The target is DNA polymerase III subunit chi from Chlamydiota.

Target sequence: MKVIYFQVKNAGEKLKKIVQIATLHFEKGEPLLILAPNASAAVYLDALLWSSPQESFLPHEIDQSELLALTAQKINVNSASAVLNLCQETVGISLSPQLIYEFEDLSFPETQQAFKKRFGDYRQRNFTLILENLN

Starting minibinder: SYTVEEYRAMIRALADQLRELRRVYKEGLAALSSKKERRAFKKEVMAIKKELSDAYIEVSARKRALEAAQQ

Here is the predicted structure of the unmutated complex.
């Protein structure tokens, strides 16, 4: 199981990276599951993906079996092998991911602390951890 | 009226059109050297994107309503 980390300094960089990852999967026709920390965050991100960034061309669904799926329910609704984690906790093995996209979020001390806990937890589970810079 | 499967096919067709529009957008911007021409082209593409996105949202909502009614 592979975990790829992207460092982001603020919410704007994080959104740009989310759009980049989703666009890659959309263009390749490869399913992506986006895990939101709660229902309100899922609804908020859904609205943002339709309106911002303006050049985003990402059809997506909440809790539906489509190419790009967003969920707060921790259910693999679209059978994706790639998971984008926006939660404070690590991605559960029950989702059967082969690839996890993670953020090193430097915007606040709380997000940095959450990153350190997830990184350590994945390392203890012998996951393959990769640090990436996406331009 | 349409079945769930027909709605799903319409959703996939709209997604394919958005994918193609994105490809045309990227290629068109790369081919234009004028800032004025790029701005006009972007405006035209974004209008088409809005139409396709609005259609996708509407069809998906109708599919979800039909799925809920069949449960």
């Amino acid at each position: 199981m592979k975990v790829i980390y992207f460092q982001v300094k603020n919410a704007g960089e994080k959104l740009k990276k989310i759009v980049q990852i989703a666009t890659l999967h959309f263009e390749k026709g490869e399913p992506l599951l986006i895990l939101a920390p709660n229902a309100s965050a899922a609804v908020y991100l859904d609205a943002l993906l339709w309106s911002s960034p303006q050049e985003s061309f990402l059809p997506h669904e909440i809790d539906q079996s489509e190419l790009l799926a967003l969920t707060a329910q921790k259910i693999n609704v679209n059978s994706a092998s790639a998971v984008l984690n926006l939660c404070q906790e690590t991605v559960g093995i029950s989702l059967s991911p082969q690839l996890i996209y993670e953020f090193e979020d430097l915007s606040f001390p709380e997000t940095q602390q959450a990153f350190k806990k997830r990184f350590g937890d994945y390392r203890q589970r012998n996951f393959t951890l990769i640090l990436e810079n996406l331009n | 009226s349409y079945t769930v499967e027909e709605y799903r096919a319409m959703i996939r067709a709209l997604a394919d059109q958005l994918r193609e529009l994105r490809r045309v957008y990227k290629e068109g911007l790369a081919a234009l050297s004028s800032k004025k021409e790029r701005r006009a082209f972007k405006k035209e593409v974004m209008a088409i994107k809005k139409e396709l996105s609005d259609a996708y949202i509407e069809v998906s909502a109708r599919k979800r309503a039909l799925e809920a009614a069949q449960q």

All structures and outcomes described here came from computational prediction, and no binding was measured.

The first candidate, L21M in the binder's first helix, left predicted binding essentially unchanged. Methionine lay against the target's loop residue F57 as leucine had, so either greasy side chain seemed to serve. The starting design remained the parent.

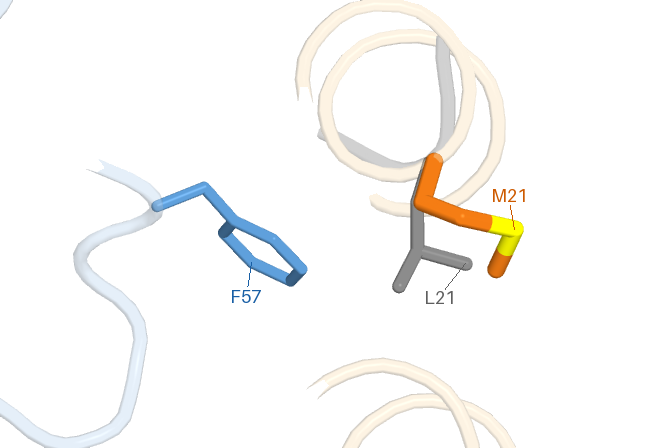
L21M beside the target's F57, with the old side chain gray, the new one orange and target residues blue. Here and below, any dashes link polar atoms that lie close in one sampled model; the discussion ignores those that don't recur across predictions.

With A15Y, also in the first helix, predicted affinity was lower. Alanine had rested against the target's P59, but the tyrosine variant could not be placed reliably, which left the cause open.

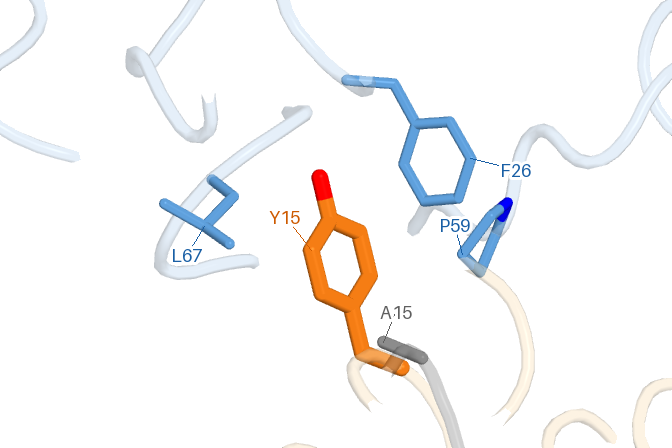
A15Y with the target's F26, P59 and L67.

S53V, in the second helix, made no real difference to the prediction. Serine and valine both sat against W50 on a target helix, and a more hydrophobic contact there brought no evident benefit.

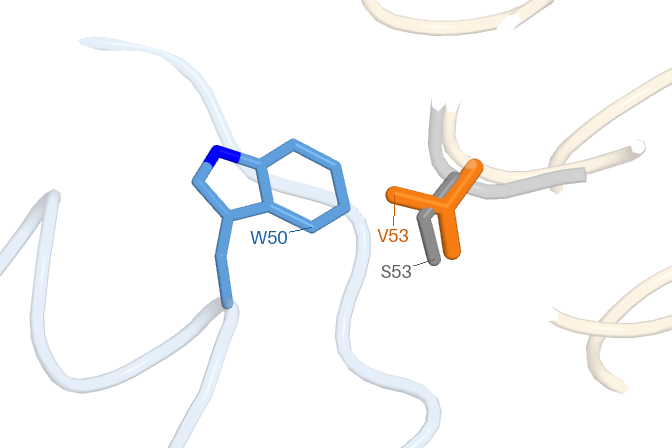
S53V next to the target's W50.

The pair K26R and V45T came out about level with the parent in the prediction. The binder's K26, in the first helix, had only grazed the target's E27, while V45, in the second, had packed on F57. The swaps kept the charge of one and the branched shape of the other, but the resulting pose was too uncertain to interpret.

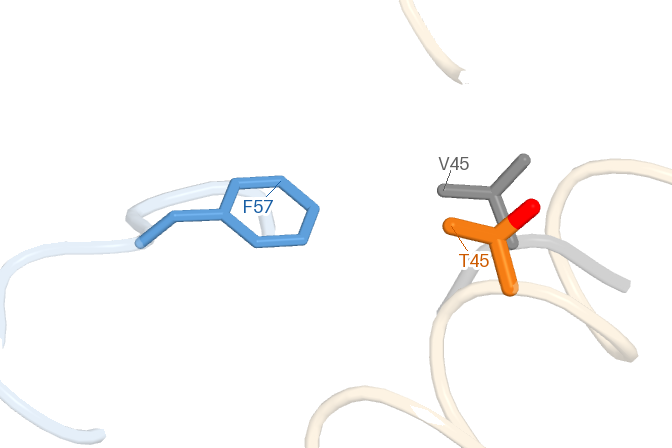
V45T and the target's F57.

L18R was predicted to weaken binding. This first-helix leucine had covered the target's P59, and no dependable pose emerged with arginine. A charged group was probably a poor match for that nonpolar surface.

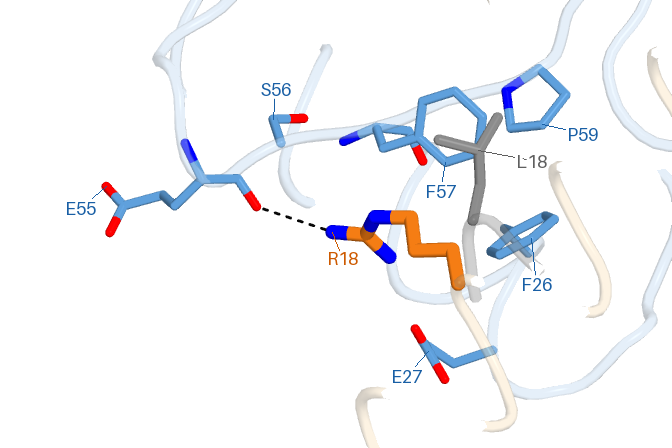
L18R among the target's F26, E27, E55, S56, F57 and P59.

S53N came out far ahead in the prediction. Asparagine packed on the target's W50, as serine had. Elsewhere, the binder's R22 shifted its packing from the target's T23 to E27, and A15 eased away from P59. An amide can lie against an aromatic ring while offering hydrogen bonds, but these contacts did not explain so large a gain. This candidate became the parent.

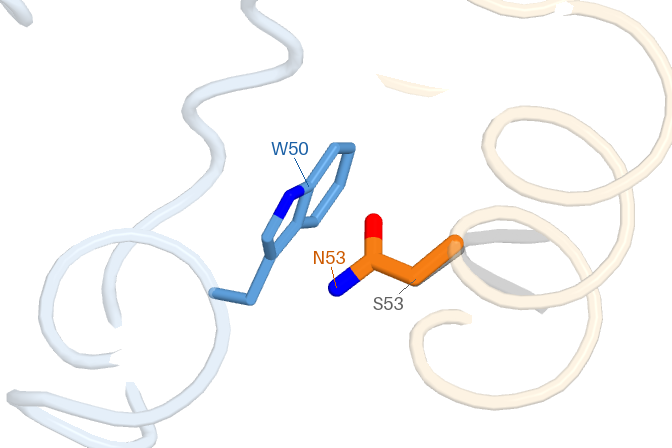
S53N alongside the target's W50.

On the new parent, A15Y sharply reduced predicted binding. Alanine now only brushed the target's F26 and P59, and the tyrosine variant again had no trustworthy pose. In this setting, a bigger side chain did not turn a light contact into a useful one.

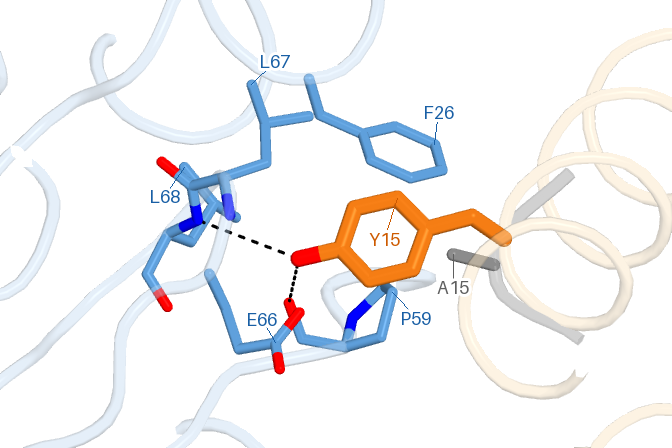
A15Y near the target's F26, P59, E66, L67 and L68.

Predicted affinity was much lower with Y56W and R64Q, both in the second helix. The binder's Y56 had packed on the target's W50, P59 and E61 and hydrogen-bonded to E61, while R64 had formed a salt bridge with E61 and touched Q64. The new arrangement was unresolved. Losing either the hydroxyl or the positive charge could have loosened the hold on that glutamate.

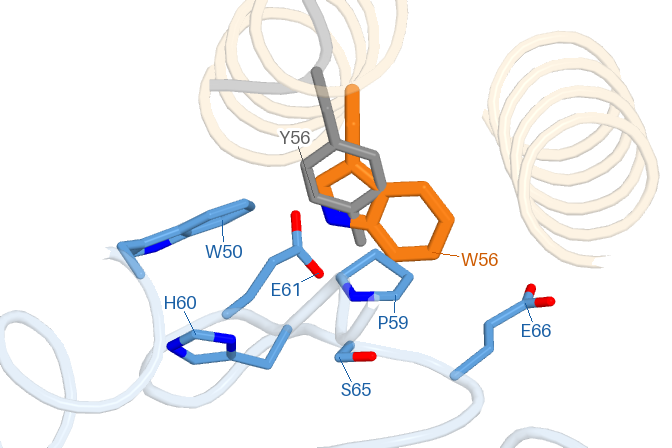
Y56W with the target's W50, P59, H60, E61, S65 and E66.

N53W with S60H also fell far behind in the prediction. On the second helix, N53 had lain against the target's W50 and S60 had hydrogen-bonded to E61. Rings in place of these compact polar residues may have crowded the interface, though without a credible pose neither swap could be singled out.

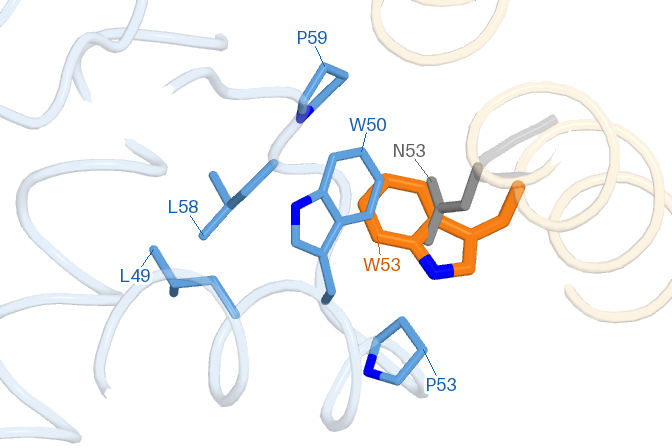
N53W amid the target's L49, W50, P53, L58 and P59.

Together, R22K and M46T were predicted to weaken binding greatly. The first-helix R22 had paired with the target's E27 and packed on F57, and the second-helix M46 had reached Q54, E55 and F57. The model could not settle on a placement. Lysine kept the charge but lacked arginine's flat guanidinium, and threonine lacked methionine's reach, so either might have mattered.

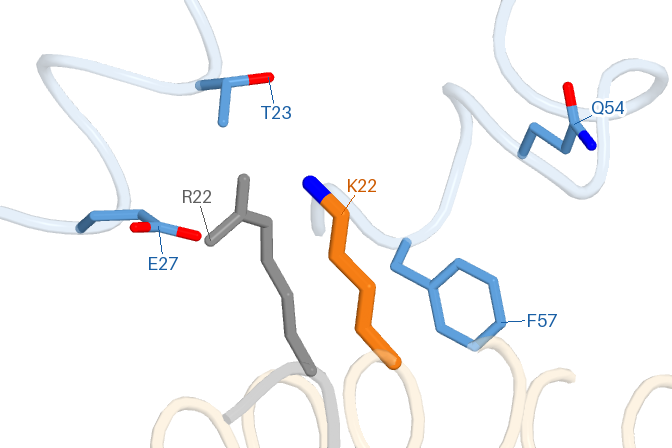
R22K and the target's T23, E27, Q54 and F57.

For A15K, predicted affinity dropped steeply. Where alanine had skimmed the target's F26 and P59, lysine gave no reliable pose. Its charge may have been unwelcome beside those nonpolar rings.

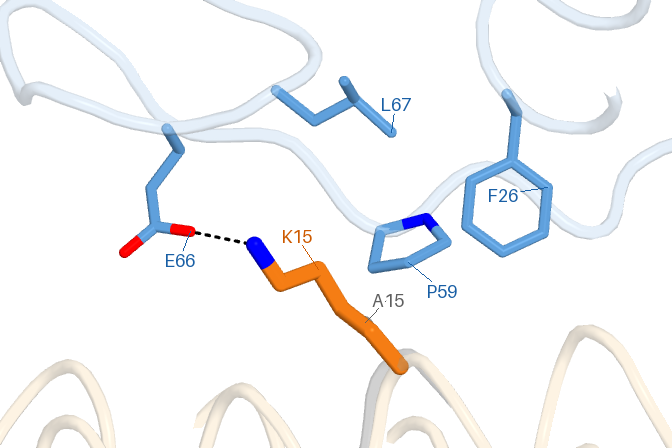
A15K near the target's F26, P59, E66 and L67.

R12E combined with N53E reduced predicted binding. In this parent the first-helix R12 had formed a salt bridge with the target's E66, whereas E12 made no lasting contact. The binder's E53 still packed on W50, but its Y56 lost contact with the target's E61 and hydrogen-bonded to E66 instead. Extra negative charge facing an acidic surface was a plausible cause, though the swaps were not separated.

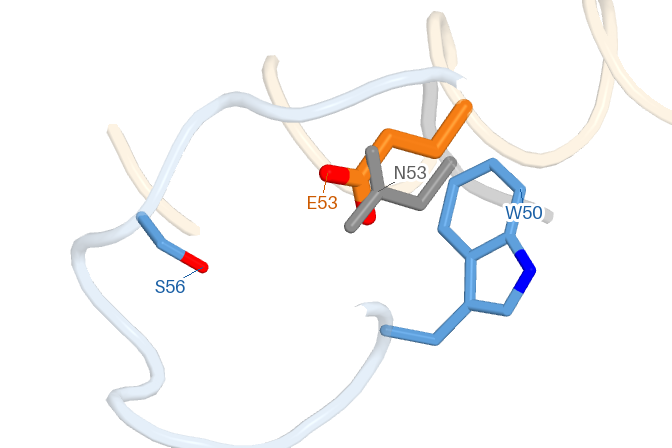
N53E with the target's W50 and S56.

A15G came out behind in the prediction. Glycine stayed at the fringe of the target's F26 and P59, like alanine, but the binder's Y56 lost its hydrogen bond to E61. Removing the methyl group may also have made the first helix less stable.

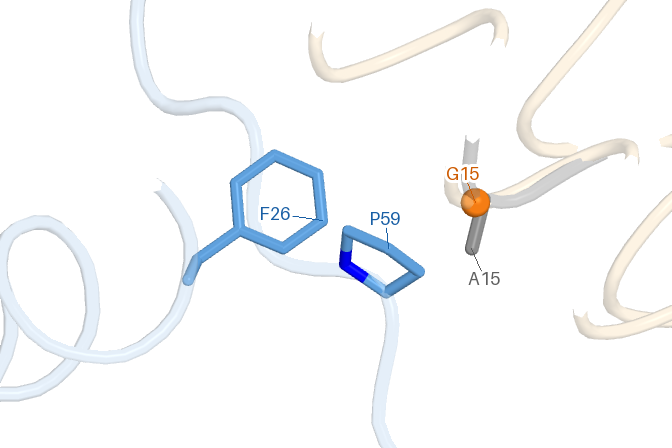
G15 from the A15G swap beside the target's F26 and P59.

With L18F, predicted binding was improved. Leucine had packed only on the target's P59, while phenylalanine spanned F26, F57 and P59, apparently filling a ring-lined hollow more completely. The binder's A15 settled against F26, R22 regained T23, and N53 hydrogen-bonded to the backbone of W50. The R12 salt bridge to E66 and the packing of K42 and M46 on the target's E55 were lost, suggesting that these mattered less. L18F joined S53N in the parent.

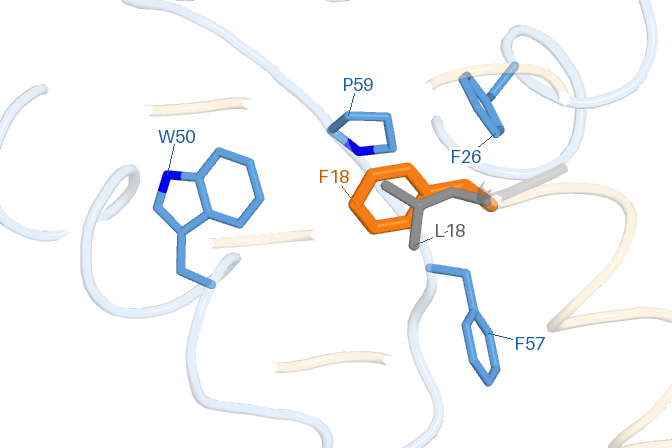
L18F among the target's F26, W50, F57 and P59.

R19D was predicted to weaken binding severely. This first-helix arginine had hydrogen-bonded to the backbone of the target's F26 and packed on F26 and E27. The aspartate variant's position was uncertain, but such a short acid could not donate the same bond and would probably be repelled by E27.

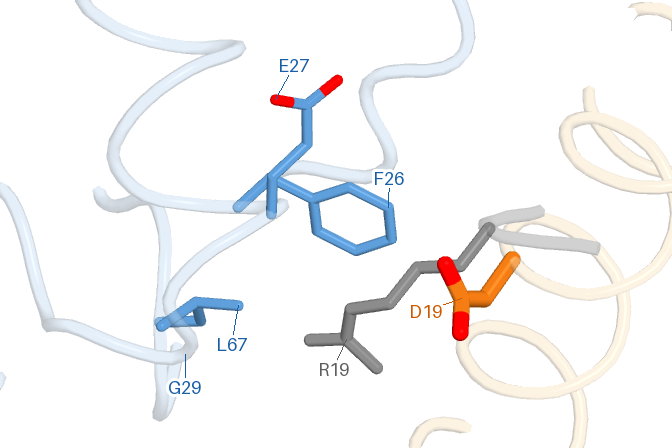
R19D with the target's F26, E27, G29 and L67.

The combination of L21N and Y56I finished well behind in the prediction. The binder's L21 had packed on the target's F57, and Y56 on W50 and P59. No convincing pose remained. One swap put a polar group at a greasy contact and the other removed a broad aromatic face, and either could have been responsible.

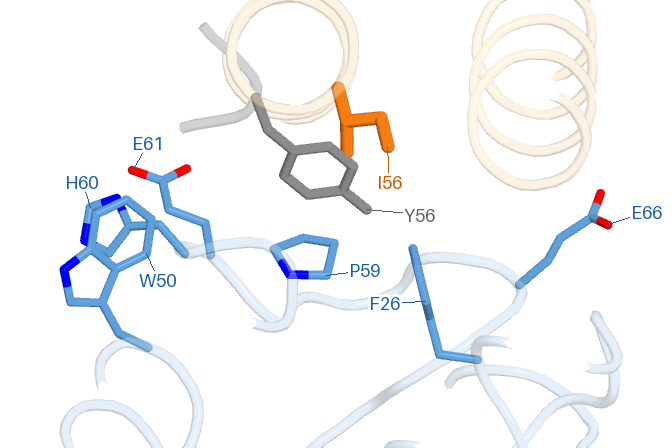
Y56I and the target's F26, W50, P59, H60, E61 and E66.

With A15Y and K26L together, predicted affinity was much higher. Alanine had touched only the target's F26, whereas tyrosine packed across F26, P59 and L67, and the binder's Y56 regained its hydrogen bond to E61. Neither lysine nor leucine at binder position 26 made a steady target contact. Since A15Y alone had lost on earlier parents, its value seemed to depend on context. F18 may have seated the helix to suit the ring, or L26 may have helped indirectly, but no candidate distinguished these possibilities. Both swaps were kept.

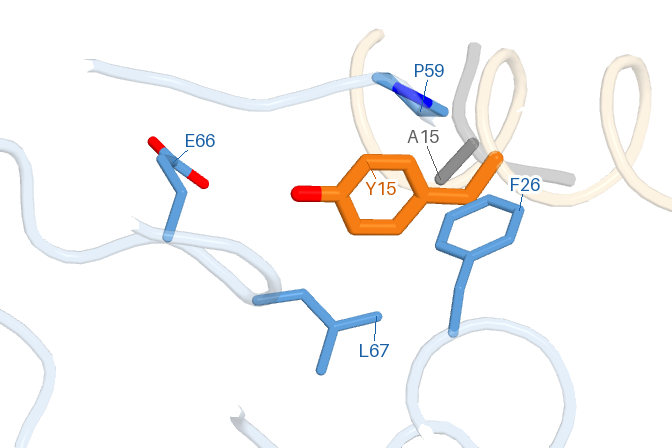
A15Y with the target's F26, P59, E66 and L67.

That candidate was the best overall. It carried A15Y, L18F, K26L and S53N, had a confidently modelled interface, and came out far ahead of the starting design in the prediction.

Final minibinder: SYTVEEYRAMIRALYDQFRELRRVYLEGLAALSSKKERRAFKKEVMAIKKELNDAYIEVSARKRALEAAQQ

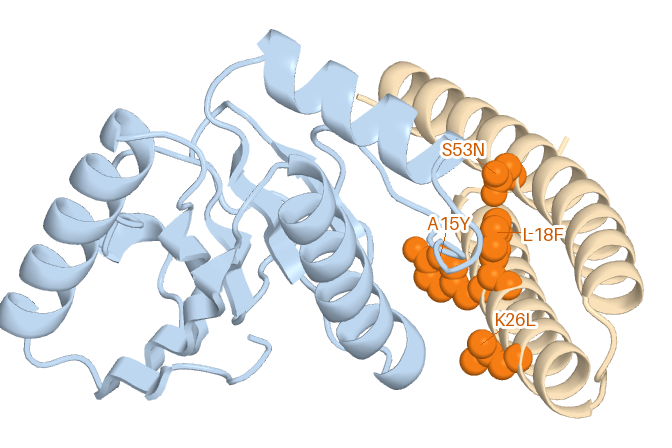
The final complex, with the target pale blue, the binder pale orange and side chains that differ from the start as orange spheres.

The predictions favored a binder that covered the target's F26, W50, F57 and P59 with close-fitting side chains. On the first helix, that meant phenylalanine at 18, a hydrophobic residue at 21, and tyrosine at 15, the last only in the company of F18 and L26. The binder's R19 held the backbone of F26, while R22, Y25, V45 and K49 helped surround the target's F57. On the second helix, the predictions preferred asparagine at 53 to serine or valine, with Y56 and I57 beside it against W50. The binder's Y56, S60 and R64 supplied hydrogen bonds and positive charge to the target's E61, and K63 paired with E66, though these were changed only in pairs or not at all.

The predictions argued against lysine or glycine at binder position 15, arginine at 18 and aspartate at 19. Less certainly, because the swaps came in pairs, they also discouraged acids at 12 and 53, bulky rings at 53 and 60, and replacing R22, M46, Y56 or R64.